# Side-chain replacements in a minibinder against ribosomal protein L7A

The target is large subunit ribosomal protein L7A from a Clostridiales bacterium.

Target sequence: MEMLKTAGSRKVVGTKQVIRALKAGTVSKVYVCSDADTFIYQQVVRAAEEAGILCVRAASMKELGMICGVDVPTAAAGLLKA

Starting binder sequence: SAEEEAAEAIIAELTAIILEAYDKVETLEELRALMADGRRRAEEMIKKNGGLSKEDVERIYEEIESLFANFVADLEAEIEEDQD

Predicted starting complex, target first:
Amino acid sequence: MEMLKTAGSRKVVGTKQVIRALKAGTVSKVYVCSDADTFIYQQVVRAAEEAGILCVRAASMKELGMICGVDVPTAAAGLLKA
Amino acid sequence: SAEEEAAEAIIAELTAIILEAYDKVETLEELRALMADGRRRAEEMIKKNGGLSKEDVERIYEEIESLFANFVADLEAEIEEDQD
Repeated sequence: MEMLKTAGSRKVVGTKQVIRALKAGTVSKVYVCSDADTFIYQQVVRAAEEAGILCVRAASMKELGMICGVDVPTAAAGLLKA
Repeated sequence: SAEEEAAEAIIAELTAIILEAYDKVETLEELRALMADGRRRAEEMIKKNGGLSKEDVERIYEEIESLFANFVADLEAEIEEDQD
């Protein structure tokens, strides 16, 4: 989570953006919240496994949203490759 | 029980349809249409399975509304990130 705090604009926010980035190969690491809907959680985990990308569990959607600098909770986020 | 199994099957089918449709959503208007369609499908499936308990019906709506809440948050976060 520390790298996500300092990522600035080198991140993607939201489940759809994370999954698209995993398929495109543009992320090096992804985060998914433990309080996200089970089916959304599984979708992110599966996409990360298929891409060979580390998927880290975040504590809550509210916390992840704050870390990403958005005013709303979010289920997933990703670090863009340099 | 047979009632619980029917509710679980409805949830599984609804969530699969909804998740697949969400992949193509780009705007809040499209998301609202997806949610309306999901609710309509839920109503139809519940009517088809007329033996569902009140608790099972509540579980079905709770699950799809949980997905919808996650989608709303995700799409709003995505839009806010782009506006930065």

All structures and outcomes described here are computed predictions, and none has been verified by measurement.

## Trial 1: E78I

Replacing Glu78 in the binder's third helix with isoleucine is predicted to be neutral. The glutamate forms a salt bridge with target Lys16 and a hydrogen bond with Gln17, neither of which an isoleucine side chain can make. The variant cannot be placed reliably on the target, so the tolerance is unexplained. The starting design remains the running best.

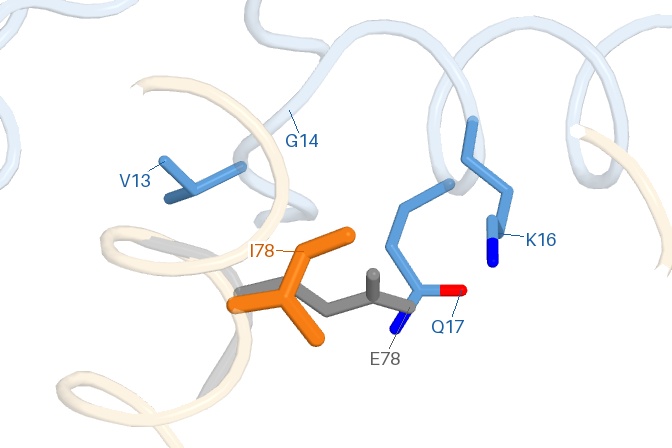
E78I beside target Lys16 and Gln17, with the old side chain in gray, the new one in orange and target residues in blue. In every panel, a dashed line is a polar contact in that particular model; some don't hold up in repeat predictions, and the text doesn't count them.

## Trial 2: A77Y

A77Y, in the third helix, is predicted to destabilize the complex and is dropped. Binder Ala77 rests against target Val70. The variant's binding geometry is uncertain, but a bulky aromatic ring plausibly does not fit where a methyl group sits.

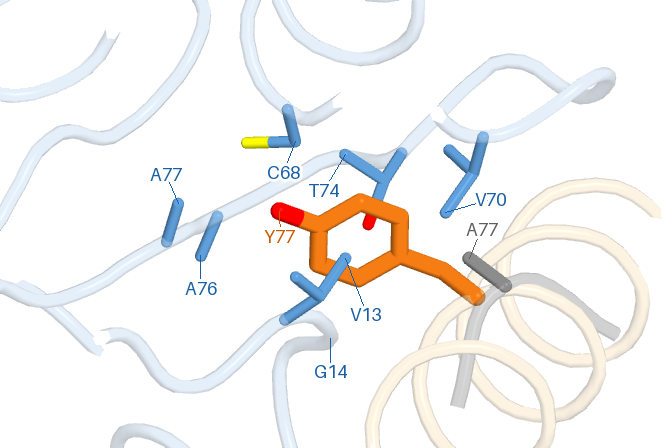
A77Y laid onto the earlier design's pose, near target Val13, Val70 and Thr74.

## Trial 3: A73G

With A73G, predicted binding is essentially unchanged, and alanine is retained. Binder Ala73, one helical turn before Ala77, touches target Pro73. Glycine removes that methyl group, which suggests the contact contributes little, although the variant's placement is unresolved.

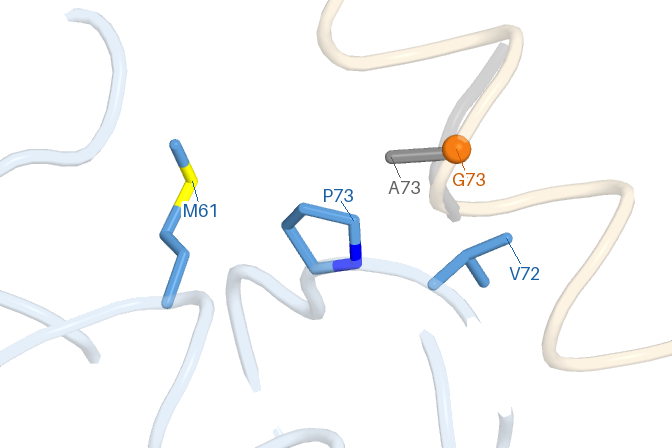
A73G near target Met61, Val72 and Pro73.

## Trial 4: E81Q

The replacement E81Q, near the binder's C-terminus, is predicted to be neutral and is not adopted. Glu81 pairs with target Lys11 and lies against Val13. Glutamine keeps the Val13 contact and exchanges the salt bridge for hydrogen bonds to the backbone of both residues. A negative charge appears dispensable here.

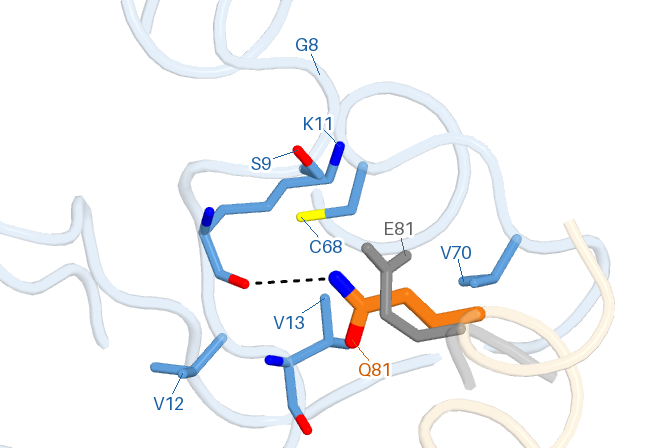
E81Q beside target Lys11 and Val13.

## Trial 5: A77P

Predicted binding is weaker with A77P, so Ala77 stays. No dependable arrangement emerges to show what becomes of the contact with target Val70. Proline lacks a backbone amide hydrogen and adds a rigid ring, so it may distort the third helix as well as crowd the site.

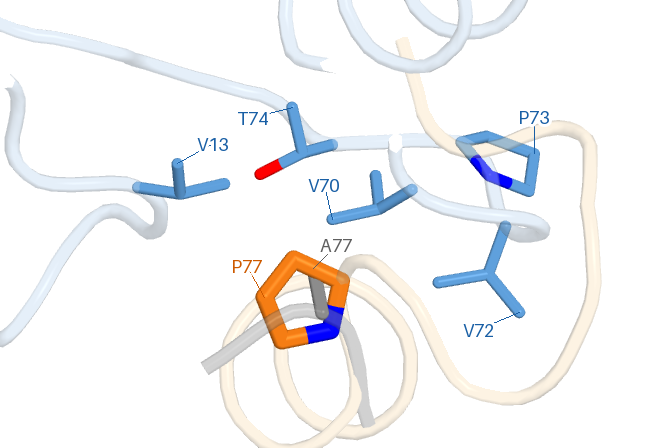
A77P laid onto the earlier design's pose, near target Val70, Val72 and Pro73.

## Trial 6: D23N

D23N, in the binder's first helix, leaves predicted binding about the same and is not kept. Asp23 hydrogen-bonds to target Arg20 through its backbone, an interaction that need not depend on side-chain charge. This may explain the tolerance, but the variant's contacts cannot be assigned with confidence.

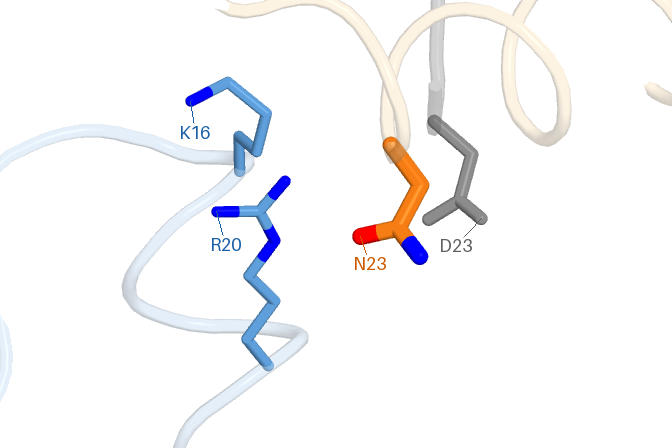
D23N near target Lys16 and Arg20.

## Trial 7: D23E and E80Q

Together, D23E and E80Q are predicted to stabilize the complex, and the pair becomes the running best. Binder Glu23 preserves the backbone hydrogen bond to target Arg20. In the third helix, Gln80 still packs against target Val70 and Asp71 and hydrogen-bonds to the Asp71 backbone, but no longer holds a negative charge near that aspartate. Relief of repulsion is a reasonable inference, although neither replacement is tested alone.

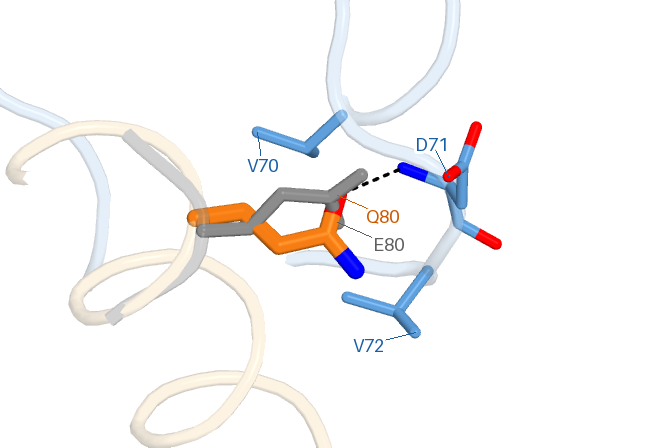
E80Q beside target Val70, Asp71 and Val72.

## Trial 8: E78Q

E78Q is predicted to be deleterious and is discarded. Glutamine trades the salt bridge with target Lys16 for hydrogen bonds to Lys16 and Gln17. Binder Asp74 gains a bond to the Lys16 backbone but loses one to target Thr74, and binder Asn70 disengages from Asp37. Because isoleucine is tolerated at position 78 in the starting design, lost charge is an incomplete explanation, and these wider shifts may matter.

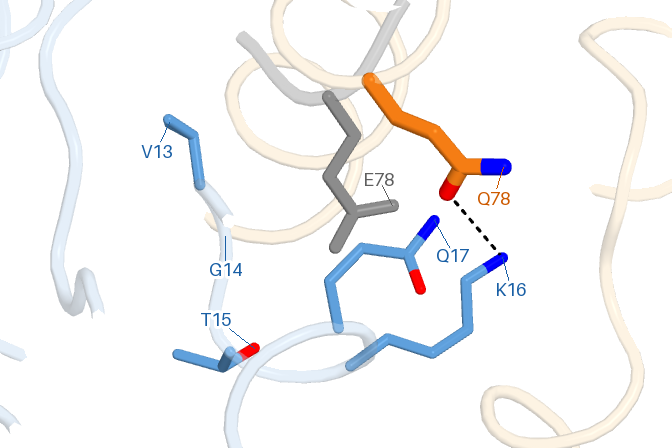
E78Q beside target Gly14, Lys16 and Gln17.

## Trial 9: D74Q and E78A

Predicted binding is greatly reduced by the combination of D74Q and E78A, and neither is carried forward. Binder Asp74 packs against target Gly14 and Thr15 and hydrogen-bonds to Thr15, Thr74 and the Ala75 backbone. A longer, uncharged glutamine may fit this network poorly, while alanine removes the salt bridge to Lys16. The variant has no reliable pose, and the two effects cannot be separated.

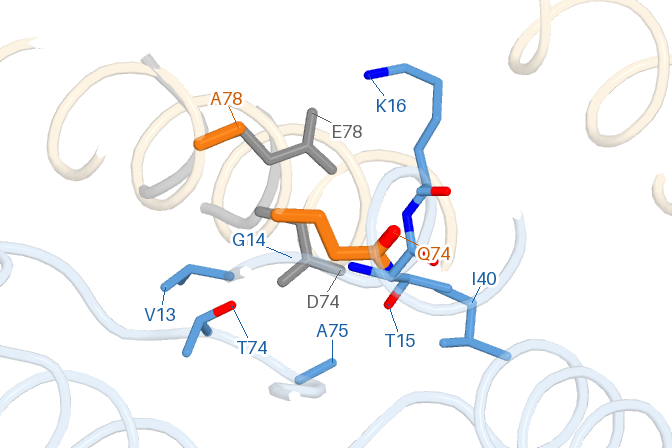
D74Q and E78A laid onto the earlier design's pose, near target Thr15, Lys16, Thr74 and Ala75.

## Trial 10: E26K

The charge reversal E26K is predicted to destabilize the complex, and glutamate is retained. Glu26, in the loop after the binder's first helix, forms a salt bridge with target Arg20. Lysine would probably turn that attraction into repulsion, though the variant's position on the target is uncertain.

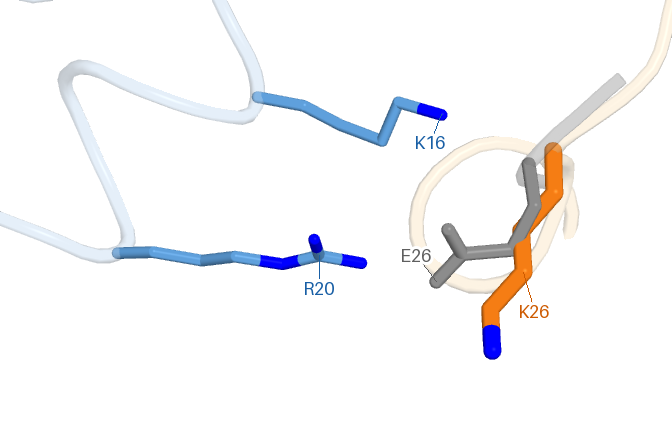
E26K near target Lys16 and Arg20.

## Trial 11: E81I

With E81I, predicted binding is improved, and this design becomes the running best. Isoleucine gives up the salt bridge to target Lys11 but packs against Val70 as well as Val13. Nonpolar character appears to suit this valine patch better than either glutamate or glutamine does. Elsewhere, binder Asn70 leaves Met61, and binder Asp74 exchanges its bonds to target Thr74 and Ala75 for one to the Lys16 backbone.

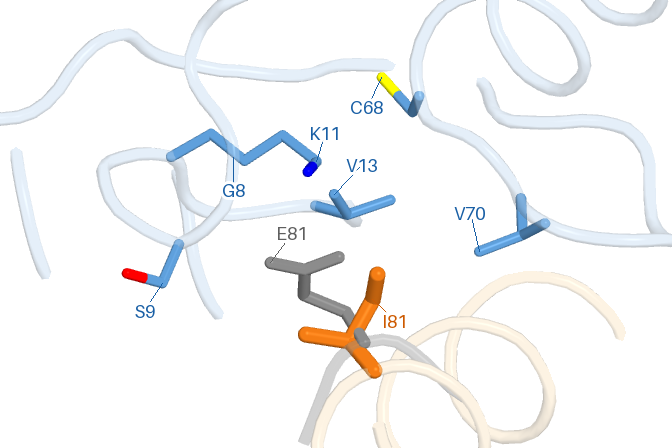
E81I beside target Lys11, Val13 and Val70.

## Trial 12: L67F and A73E

L67F and A73E, both in the third helix, are jointly predicted to be deleterious and are set aside. Phe67 keeps the leucine's contacts with target Asp37 and Ile40 and adds Phe39, while Glu73 lies against Pro73, which alanine only grazes in the running best. However, binder Ile11 and Glu63 both lose contact with Phe39. The new ring may displace existing packing, but the loss cannot be assigned to either replacement.

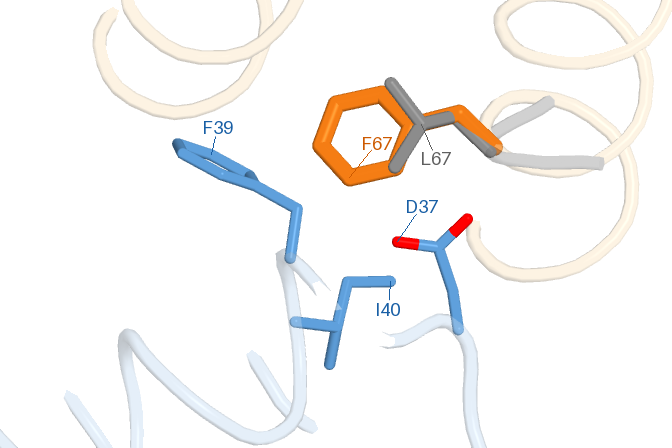
L67F beside target Asp37, Phe39 and Ile40.

## Trial 13: L19F

Predicted binding is much stronger with L19F, which joins the running best. Leu19, in the binder's first helix, contacts only target Phe39, whereas phenylalanine also reaches Thr15, Ile19, Ile40 and Gln43. The larger ring probably fills a mostly hydrophobic hollow that leucine leaves partly empty.

Binder Glu23 also switches its salt bridge from target Lys23 to Arg20, and the Leu67 backbone gains a hydrogen bond to Asp37. Binder Ile11 and Glu63 again lose Phe39, so that loss alone is unlikely to explain the previous trial.

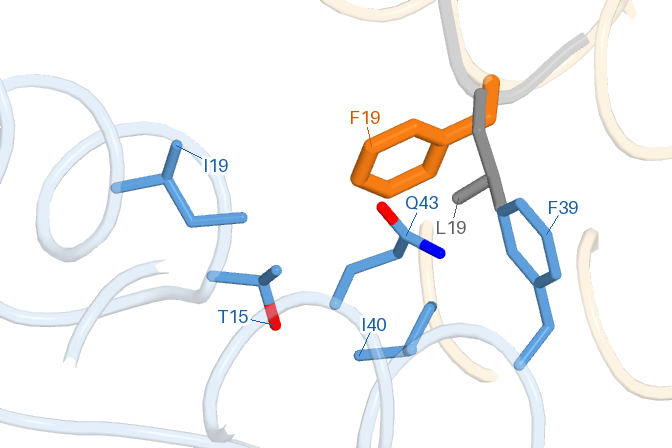
L19F among target Thr15, Ile19, Phe39, Ile40 and Gln43.

## Trial 14: A77V

A77V is predicted to destabilize the complex severely and is rejected. Valine packs against target Val13, Val70 and Val72, which alanine only brushes in the running best. Binder Ala73 loses Pro73 and Glu23 moves from Arg20 back to Lys23, while Asp74 and Gln80 gain hydrogen bonds. Taken with tyrosine and proline, the result suggests that anything larger than alanine disturbs the seating of the helix.

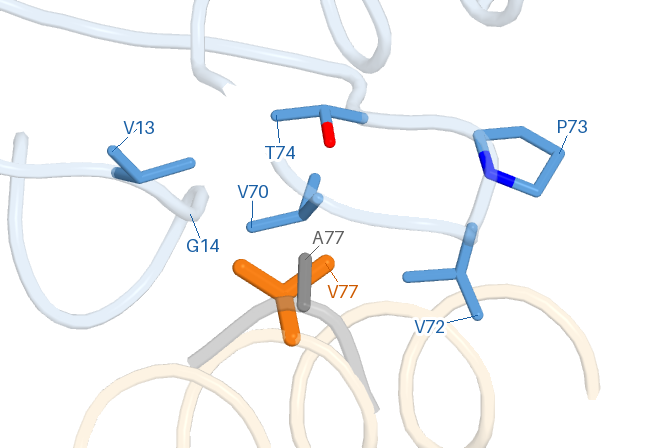
A77V beside target Val13, Val70 and Val72.

## Trial 15: I81V

Shortening binder Ile81 to valine is predicted to be neutral, and isoleucine stays. Valine keeps the contact with target Val13 but no longer reaches Val70. Nonpolar packing on Val13 therefore seems to matter more than the extra reach.

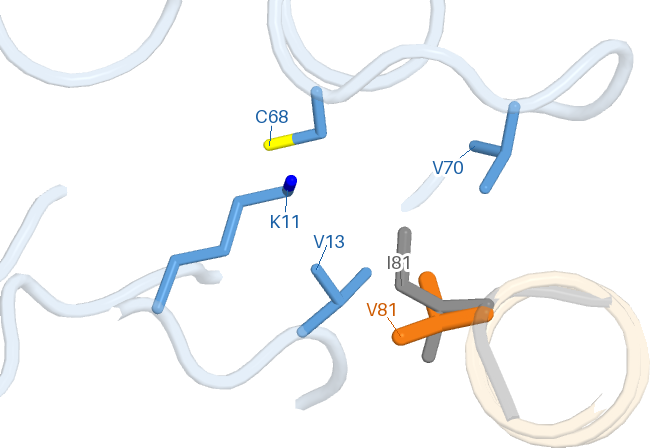
I81V near target Val13 and Val70.

## Trial 16: N70G

Predicted binding is far weaker with N70G, which is not adopted. Asn70, in the binder's third helix, hydrogen-bonds to the backbone of target Asp37 and packs against Asp37 and Ile40. Glycine retains only marginal contact with Ile40. Binder Ala73 also loses Pro73, and Asp74 loses its bonds to target Thr74 and Ala75, despite gaining one to Lys16. The asparagine probably anchors this stretch, and glycine may additionally loosen the helix.

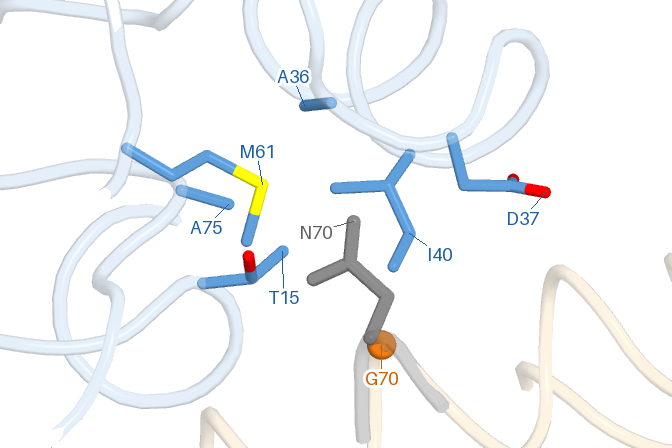
N70G near target Asp37 and Ile40.

## Trial 17: T15A

T15A, in the binder's first helix, leaves predicted binding effectively unchanged, so threonine is kept. Alanine still touches target Phe39, and binder Glu78 gains a contact with Gly14. The threonine hydroxyl and branch appear unnecessary for this packing.

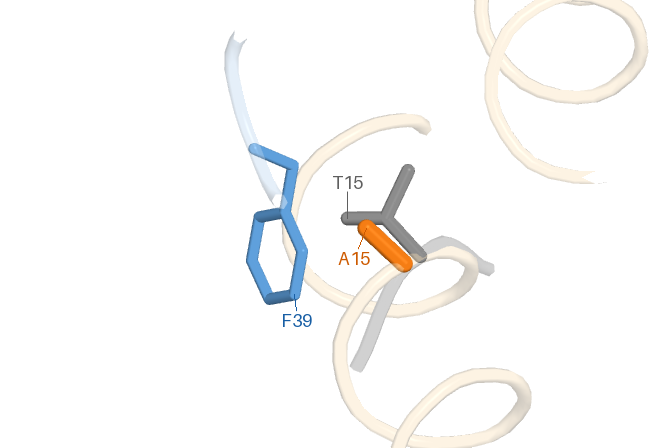
T15A beside target Phe39.

## Final design and target preferences

The best design overall is that of trial 13, carrying L19F, D23E, E80Q and E81I. Its interface is modelled confidently, and its predicted binding is much stronger than that of the starting design.

Final binder sequence: SAEEEAAEAIIAELTAIIFEAYEKVETLEELRALMADGRRRAEEMIKKNGGLSKEDVERIYEEIESLFANFVADLEAEIQIDQD

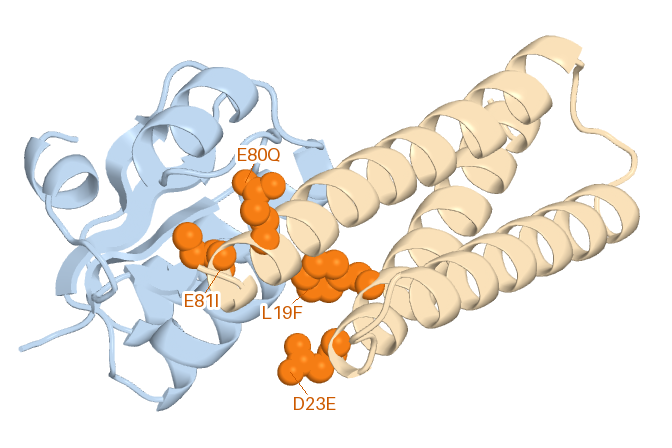
The final complex, with the target in pale blue, the binder in pale orange and side chains that differ from the start as orange spheres.

The predictions favor hydrophobic side chains at two sites: phenylalanine at binder position 19, against target Ile19, Phe39 and Ile40, and isoleucine or valine at position 81, against Val13. They also favor keeping the third helix's polar contacts: Asn70 to the target Asp37 backbone and, less certainly, Asp74 to Thr15 and Thr74, and Glu78 to Lys16. Acidic residues at binder positions 23 and 26 suit the basic surface around Arg20, and neutral Gln80 suits Asp71, although Glu23 and Gln80 are supported only as a pair. Binder positions 15 and 73 tolerate smaller side chains.

The predictions disfavor lysine at binder position 26, glycine at 70, glutamine at 78, and the pairs D74Q with E78A and L67F with A73E. Position 77 is best left as alanine, since every larger residue tried there is predicted to weaken binding.